The target is the TnpR protein from Alkalibacterium, or possibly one domain of it. The site centres on an exposed β-strand edge, with a largely hydrophobic loop on one side and a helix on the other.

Target sequence: MHIYATKKLMKGFKKSEKMATEPIENVTFLEDTDSPDGHSFFDWHANIAQIGTDECLIMTHDRSGLTLLFLNMYEEELIEFYDWFEEAFYDLLEKLGFSHHSIQLCLTDSNGYGLTISKATDSKKIGRNSSVINLVRQLNYYQEDDYNVQSYWQYQISRLNTSLKQDEKPFEHFINEYEEVIGPVTYAVEMVEFEIRLRMEMLPDVIRIVQMPMSLTFEDLHQVIQTIYMWQHMHLHQFILEDGSTIIGAEQKYNMEQYQMGGNQEAYTASQLKLADVITPAENGVITYVYDFGDSWEHSIRARKFYSEKKRMFPKLTLMSGDPVPENVGGPPGYQYFLEVINDPVHDEHSVIKEWSKDYLSRLNIYNDVNHFNHELKRMHT

Starting minibinder, 64 residues: MKRVYKQTVTVYDDKNDKYRKFKVEYEYDDNGKIKYPLIYTEDDKELVVDEIDGYHYFELLDKK

Predicted structure:
């Protein structure tokens, strides 16, 4: 692997080299005349930039735009930079479903193990790295934790199309380039199969069975639930574990901390909590997902099955029963009334309710389809 | 006439790599509670199943 480092970052590496009592392990600095030709699958560009109140090191893969994101990489941390790079690279590629073997093949090229670093001179590739920095600023980046490897954000950024004139995401480009240079990717994805039940009164539950990579987060599960129930992201949500612990979005947690609301309640951050951290074959209780605290849409979530998937890295909806419900209909009692009215053409309120629900009925007709949901689940997670 | 609520269930058949549809009928008892559902193939053949979760449907189809 080779890194073209900008002036600011190269200065940091040079300071780290002077601080070290021994040569920096697994890192070799090259003179400009010894630099690679700049067209290899193994090439990266890297810079340090201020993002909000944080100092971030951002690495972009030259051919794909795949991105690694680090916080607080000062001279002391840069002494161990190969270890930080390897951790971030494994973290990202394991989330993409790569087996350990496929990752090792990428890290062990024809020149052996380690990194080479030289000065960045290609203004186009430096500009592309700068575009990623601007994208992070636009996404209202929140520091999830102060850990050096920013696991969540490097994954999210690597899913976004960054100024490349292509419809493919950075990791799709990376997979294609990997397969041309190295060979077929072998996957190793540990899966959980969830039974999800939207709880009803006097009506059958609305059931979804979905297979999820265990390496995904509760934020990912939230997004999956929103998709397969056709929720429109209009309201707050939470997960409630059997022990009473809660899991909420980062923005909701930040707002609670700023307002000092409700005493000293602690909640886990959904984007920082993997499914595998909570759910195992030995310990898997029922999880409750509540959407819209006014309408109180309660979904029970139960792990049914654990297995190893070798062919895909994204979620799959394997069973659906019952229709999604309209947003803002007034919870289960409101939905029962809605169905009474809409199914009775001579009801006094039939025309009023039909007009009120016009967009919902249209969306059901167009999008309430297992193939549509699975297309969206693949798009969101690949 | 019994009060019945009808739905369609869509289930992934992994053996044949395709989705299959079944009809589900929920009967209500005299107290307004939902009874155990009856499940039918698209050609109205009743399936004897213990649960709605989908796995048992394919075992019955495969035996035919």
């Amino acid at each position: 692997m080779h890194i073209y480092a900008t002036k600011k970052l190269m200065k940091g590496f040079k300071k780290s080299e002077k601080m070290a009592t021994e040569p920096i392990e697994n890192v070799t600095f090259l003179e400009d005349t010894d630099s690679p030709d700049g067209h290899s699958f193994f090439d990266w560009h890297a810079n340090i930039a201020q993002i909000g109140t944080d100092e971030c090191l951002i690495m972009t893969h030259d051919r794909s735009g795949l991105t690694l994101l680090f916080l607080n990489m000062y001279e002391e941390e840069l002494i161990e930079f190969y270890d930080w790079f390897e951790e971030a690279f494994y973290d990202l590629l394991e989330k993409l479903g790569f087996s350990h073997h496929s990752i090792q093949l990428c890290l062990t090229d024809s020149n052996g193990y380690g990194l080479t670093i030289s000065k960045a001179t290609d203004s186009k590739k430096i500009g592309r790295n700068s575009s990623v920095i601007n994208l992070v600023r636009q996404l209202n980046y929140y520091q999830e934790d102060d850990y050096n490897v920013q696991s969540y954000w490097q994954y999210q950024i690597s899913r976004l199309n960054t100024s490349l004139k292509q419809d493919e995401k950075p990791f799709e480009h990376f997979i294609n380039e990997y397969e041309e240079v190295i060979g077929p990717v072998t996957y190793a994805v540990e899966m959980v199969e969830f039974e999800i039940r939207l709880r009803m009164e006097m009506l059958p539950d609305v059931i979804r069975i979905v297979q999820m990579p265990m390496s995904l987060t509760f934020e990912d599960l939230h997004q999956v639930i929103q998709t397969i129930y056709m929720w429109q992201h209009m309201h707050l949500h939470q997960f409630i574990l059997e022990d009473g612990s809660t899991i909420i979005g980062a923005e909701q947690k930040y707002n609670m901390e700023q307002y000092q609301m409700g005493g000293n309640q602690e909640a886990y951050t959904a984007s920082q909590l993997k499914l595998a951290d909570v759910i195992t074959p030995a310990e898997n209780g029922v999880i409750t997902y509540v959407y819209d605290f006014g309408d109180s849409w309660e979904h029970s979530i139960r792990a049914r099955k654990f297995y190893s998937e070798k062919k895909r890295m994204f979620p799959k909806l394997t069973l659906m029963s019952g229709d999604p419900v309209p947003e803002n209909v007034g919870g289960p009692p409101g939905y029962q009334y809605f169905l009474e009215v809409i199914n009775d053409p001579v009801h006094d309120e039939h025309s009023v309710i039909k007009e009120w629900s016009k967009d919902y009925l249209s969306r059901l007709n167009i999008y309430n389809d297992v193939n549509h949901f699975n297309h969206e689940l693949k798009r969101m997670h690949t | 006439m019994k009060r019945v609520y009808k739905q369609t269930v869509t289930v992934y058949d992994d053996k044949n790599d395709k989705y299959r549809k079944f009809k589900v009928e929920y009967e209500y008892d005299d107290n307004g509670k939902i009874k155990y559902p009856l499940i039918y193939t698209e050609d109205d053949k009743e399936l004897v199943v213990d649960e709605i979760d989908g796995y048992h449907y394919f075992e019955l189809l495969d035996k035919k």

All complexes here are models, and the binding outcomes are computed from them rather than measured. Residues cited with numbers up to 64 are the binder's, and all higher numbers are the target's.

At the start, the binder's first strand pairs with the target's edge through backbone hydrogen bonds, T10 to M320 and Y12 to T318. Y19, on the second strand, reaches the helix at V370 and N374. Y5, Y26, Y28 and I34 gather around the M202–P204 loop, while D53 and Y55 meet R304. This design is the first baseline.

Round 1 makes Y12→R and D53→Y, and predicted affinity is essentially unchanged. R12 keeps the backbone pairing with T318 but replaces a hydrogen bond to K316 with a nearby like charge, and Y53 gives up the salt bridge to R304. The binder shifts and gains backbone bonds to G322 and R197, which may compensate. Neither mutation is kept.

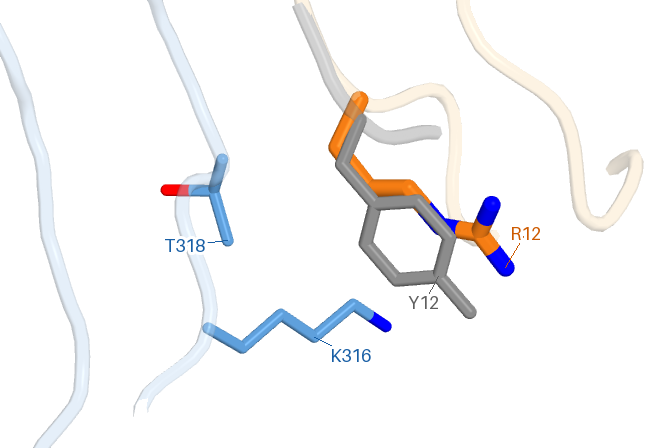
Y12→R beside target K316 and T318, with the old side chain gray, the new one orange and target residues blue. In every panel, a dashed line is a polar contact in that particular model; the text counts only contacts that most of the models share.

Round 2 combines Q7→H, T10→I, Y26→F and Y28→F, and the calculation shows no real preference. Histidine preserves the hydrogen bond to S321, and I10 still pairs with M320, an interaction made by the main chain. Both phenylalanines stay on the loop, although F28 cannot make tyrosine's bond to the M202 backbone. The baseline stands.

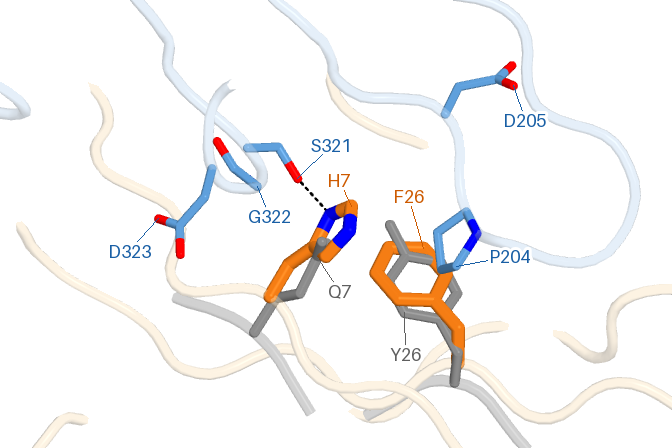
Q7→H and Y26→F, with target P204, D205, S321, G322 and D323.

In round 3, Y5→K, T10→I, V11→K and Y26→F come out about level with the baseline and are set aside. K5 still lies against L203 and P204, and K11 against L319, presumably because lysine's aliphatic stem can substitute for a hydrophobic side chain. I10 and F26 retain their predecessors' contacts.

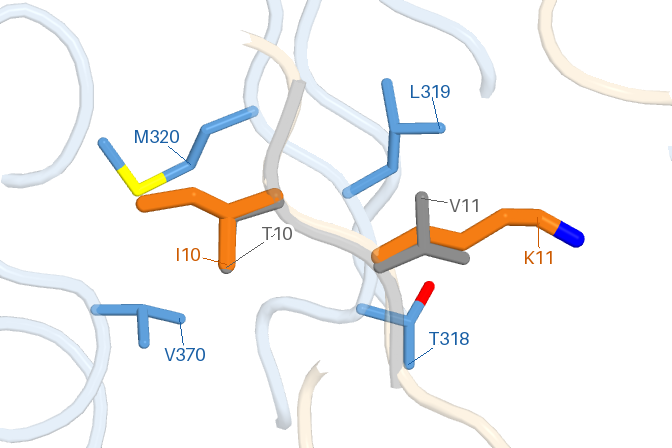
T10→I and V11→K, with target T318, L319, M320 and V370.

Round 4 brings Y19→I, G32→Y, D53→V and Y55→F, and predicted affinity decreases sharply. Y19 had rested on T318 and V370 while hydrogen bonding to N374 and the L317 backbone; isoleucine keeps only V370. Positions 53 and 55 let go of R304, the binder shifts, and Y12 loses its bond to K316. New contacts from Y32 to M202 and F55 to R197 do not make up for this. I suspect position 19 most, though it is not isolated.

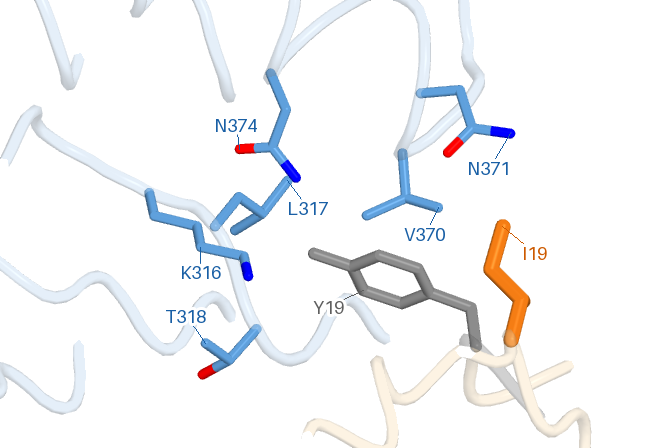
Y19→I among target K316, L317, T318, V370, N371 and N374.

Round 5 makes Y26→F, G32→S, I34→T and Y55→T, a set that is favored by the calculation. On the fifth strand, T55 lies against R197, whereas the tyrosine lay against R304. F26 stays on P204, and loop residues S32 and T34 have no persistent target contact. Q7 and Y28 settle onto P204, and Y5 takes over from Y28 in bonding to the M202 backbone. The gain could come from either region. All four mutations enter the baseline.

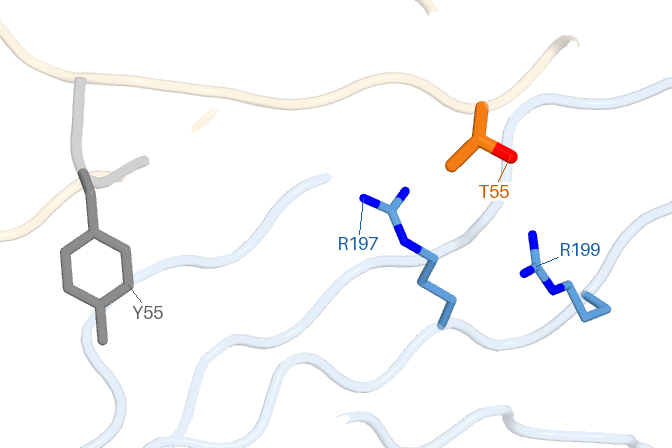
Y55→T near target R197 and R199, with the old binder superimposed on the new pose.

Round 6, with T8→F and F58→K, is inferior by the score. F58, also on the fifth strand, had covered I207, L319 and S321. Lysine leaves that largely nonpolar patch, and the backbone hydrogen bond from H56 to R197 disappears too. These losses probably outweigh the backbone bond that F8 gains with G322.

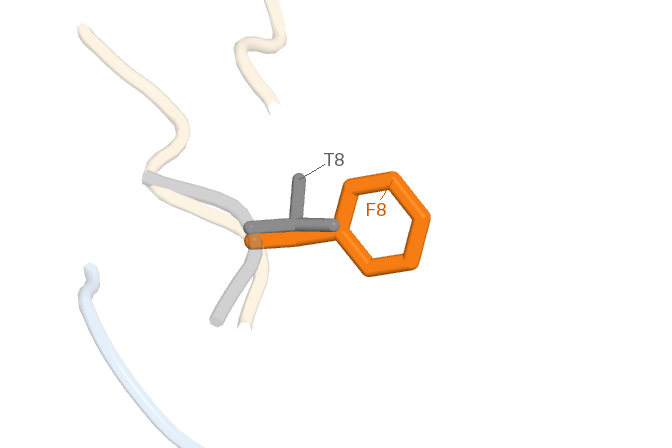
T8→F, with no target residue near enough to be drawn.

Round 7 tries R3→K and V4→I, leaving predicted affinity about where it was. R3 only grazed Q336, and neither new residue holds a contact with the target, so these conservative changes have little to act on. They are not carried forward.

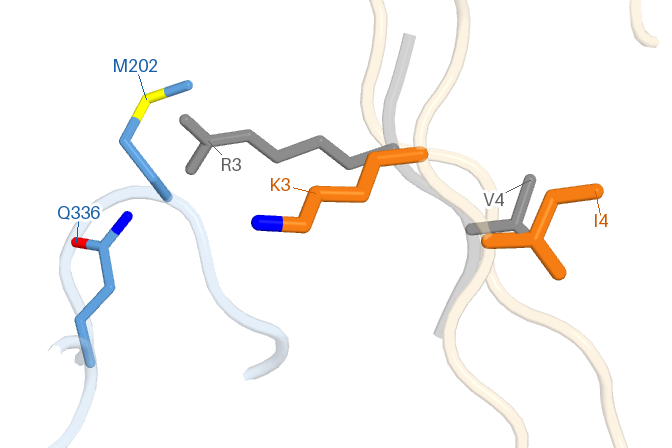
R3→K and V4→I, with target M202 and Q336.

Round 8 pairs T10→M with Y19→R and is disfavored by the calculation. M10 keeps the strand pairing and also touches D369. R19 forms a salt bridge with D369 but abandons T318 and the hydrogen bonds to L317 and N374, while neighbouring Y12 loses its bond to K316 and its packing against T318. The charge pair seems a poor exchange for the two tyrosines' network.

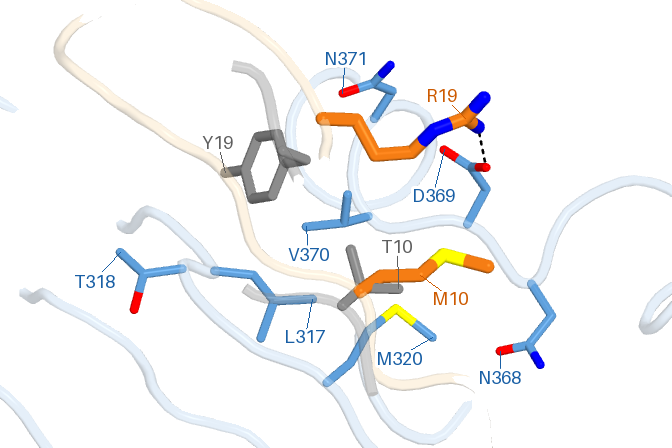
T10→M and Y19→R, with target L317, T318, M320, D369, V370 and N371.

With R3→K and F58→L in round 9, predicted affinity decreases. K3 finds a salt bridge with E340, but leucine, although hydrophobic, fails to hold the I207, L319 and S321 patch in this model, and H56 again loses R197. Since R3→K was tolerated in round 7, F58→L is the likelier cause.

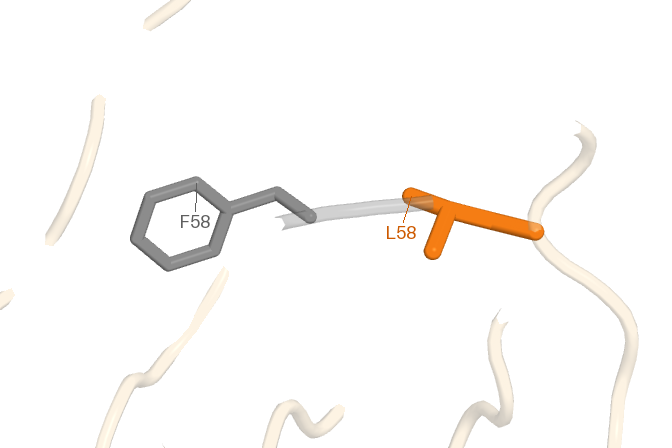
F58→L, with the old binder superimposed on the new pose and no target residue near enough to be drawn.

Round 10 introduces Y19→E and F58→N, and the result is far inferior by the score. E19 hydrogen bonds to N371 but loses the tyrosine's contacts and brings negative charge close to D369. N58 bonds to R304 instead of covering the nonpolar patch. The binder shifts, plausibly because two aromatic supports have gone at once.

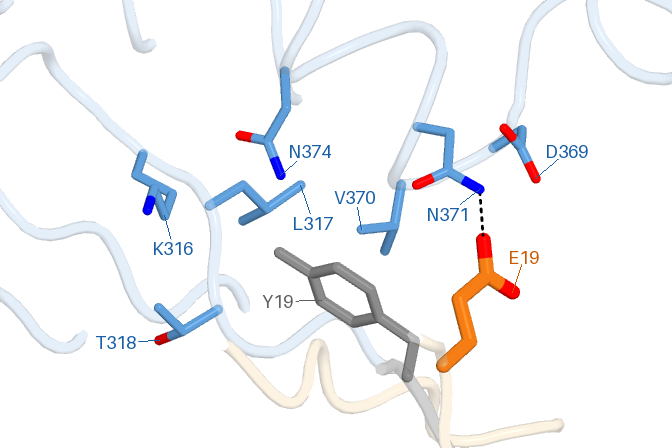
Y19→E, with target L317, T318, D369, V370, N371 and N374.

Round 11 makes Y5→V, T41→G, F58→V and K64→E, and the calculation disfavors it. V5 still touches L203 and P204 but drops the bond to M202, and V58 no longer reaches phenylalanine's patch. Positions 41 and 64 have no lasting target contact before or after, although glycine could weaken the third strand. Position 58 is again a reasonable suspect.

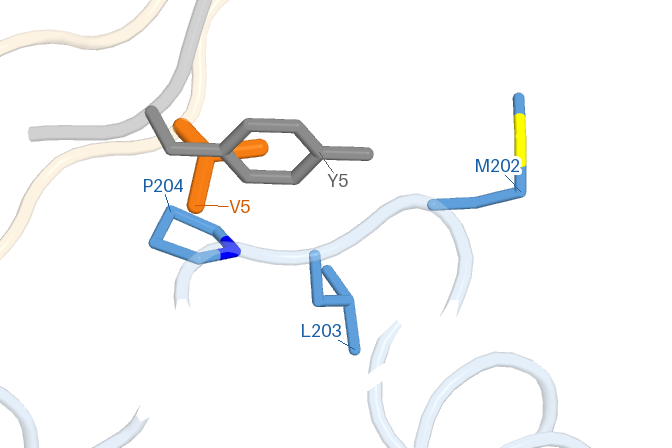
Y5→V beside target M202, L203 and P204.

In round 12, R3→Q, Y19→F, Y57→H and F58→D give a large decrease in predicted affinity. F19 retains the packing on T318 and V370 but, lacking the hydroxyl, loses the hydrogen bonds. D58 trades the nonpolar patch for a salt bridge with R304, and H56 loses its bond to R197. H57 gains contact with I209 and L319, while Q3 merely brushes M202. The cost probably lies at 19 and 58, in unknown proportions.

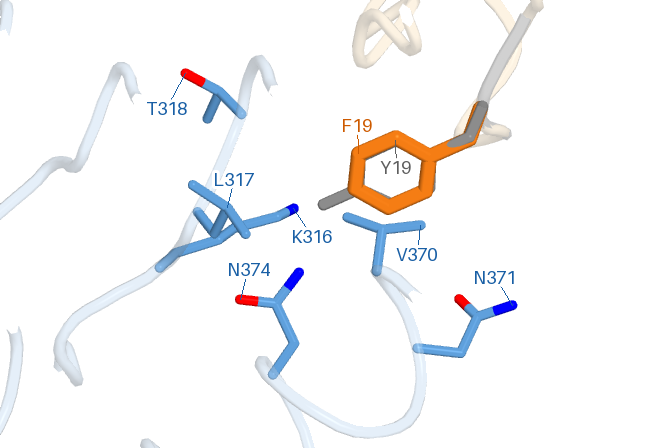
Y19→F among target K316, L317, T318, V370, N371 and N374.

Round 13 combines Y5→V with T55→E, and predicted affinity increases. E55 still lies against R197 and adds salt bridges to R199 and R302, a natural match for this arginine cluster. V5 keeps only P204, while R3 picks up the bond to the M202 backbone. Charge complementarity is the more appealing explanation, but neither mutation is tested alone. Both join the baseline.

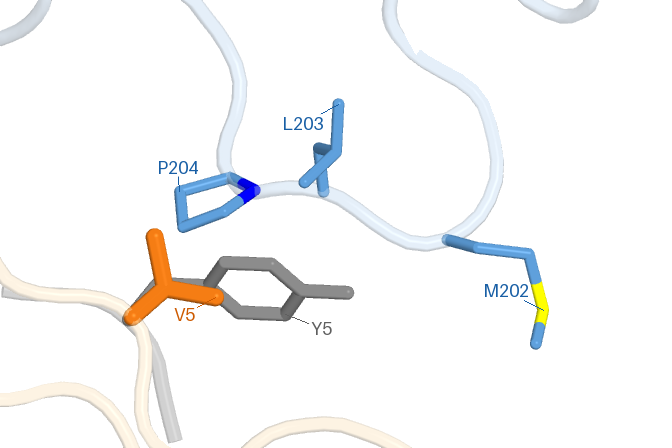
Y5→V, with target loop residues M202, L203 and P204.

Round 14 tries V5→L, Y19→W, E55→D and H56→D, and is strongly disfavored by the calculation. L5 stays on P204, and D55 forms salt bridges with R197, R199 and R302. Tryptophan packs against L317, T318 and V370 but exchanges tyrosine's hydrogen bonds for one to N371. D56 loses the backbone bond to R197, the binder shifts, and F58 slips off S321. The bulkier ring or the change at 56 may be responsible.

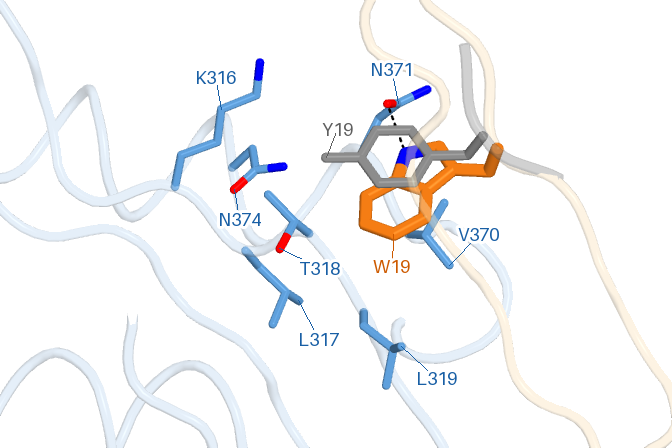
Y19→W, with target K316 through L319, V370, N371 and N374.

Round 15 makes Y12→E and F58→L, and predicted affinity decreases steeply. E12 loses all of tyrosine's contacts with K316 and T318, including the backbone pairing, and the binder adopts a different pose. There L58 does reach I207 and L319 and makes a backbone bond to R304, but misses S321. Arginine at 12 had preserved the pairing, so its loss may matter more than that of the ring.

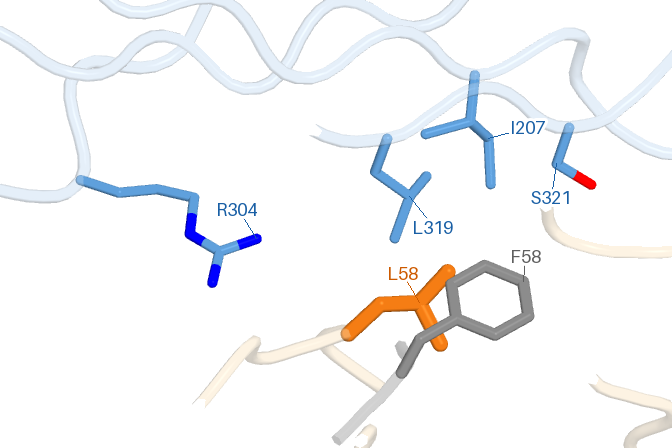
F58→L, with target I207, R304, L319 and S321.

The best design is that of round 13, superior to the start by the score and carrying Y5→V, Y26→F, G32→S, I34→T and Y55→E. Its interface is modelled with confidence.

Final sequence: MKRVVKQTVTVYDDKNDKYRKFKVEFEYDDNSKTKYPLIYTEDDKELVVDEIDGEHYFELLDKK

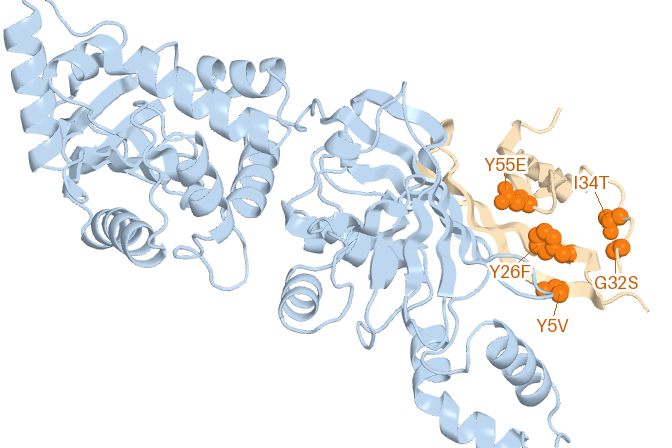
The whole final complex, with the target pale blue, the binder pale orange and side chains that differ from the start as orange spheres.

The predictions favor a binder that pairs with the target's edge strand, positions 10 and 12 bonding to M320 and T318, with side chains at 9 and 11 lying on L319 and a hydrogen-bonding residue at 7 meeting S321. They favor tyrosine at 19, whose ring and hydroxyl link the target's strand and helix, and phenylalanine at 58, over I207, L319 and S321. Every design replacing either is inferior by the score, although each also carries other mutations.

Around that core, the calculation favors a design with glutamate at 55 facing the arginines and the H56 backbone bond to R197 intact. The M202–P204 loop appears more permissive, accepting tyrosine or phenylalanine at 26 and 28 and varied side chains at 5. The changes to avoid, on these predictions, are those that break the strand pairing, remove the hydrogen bonds of Y19, or give up the aromatic packing at 19 or 58, even in return for a salt bridge.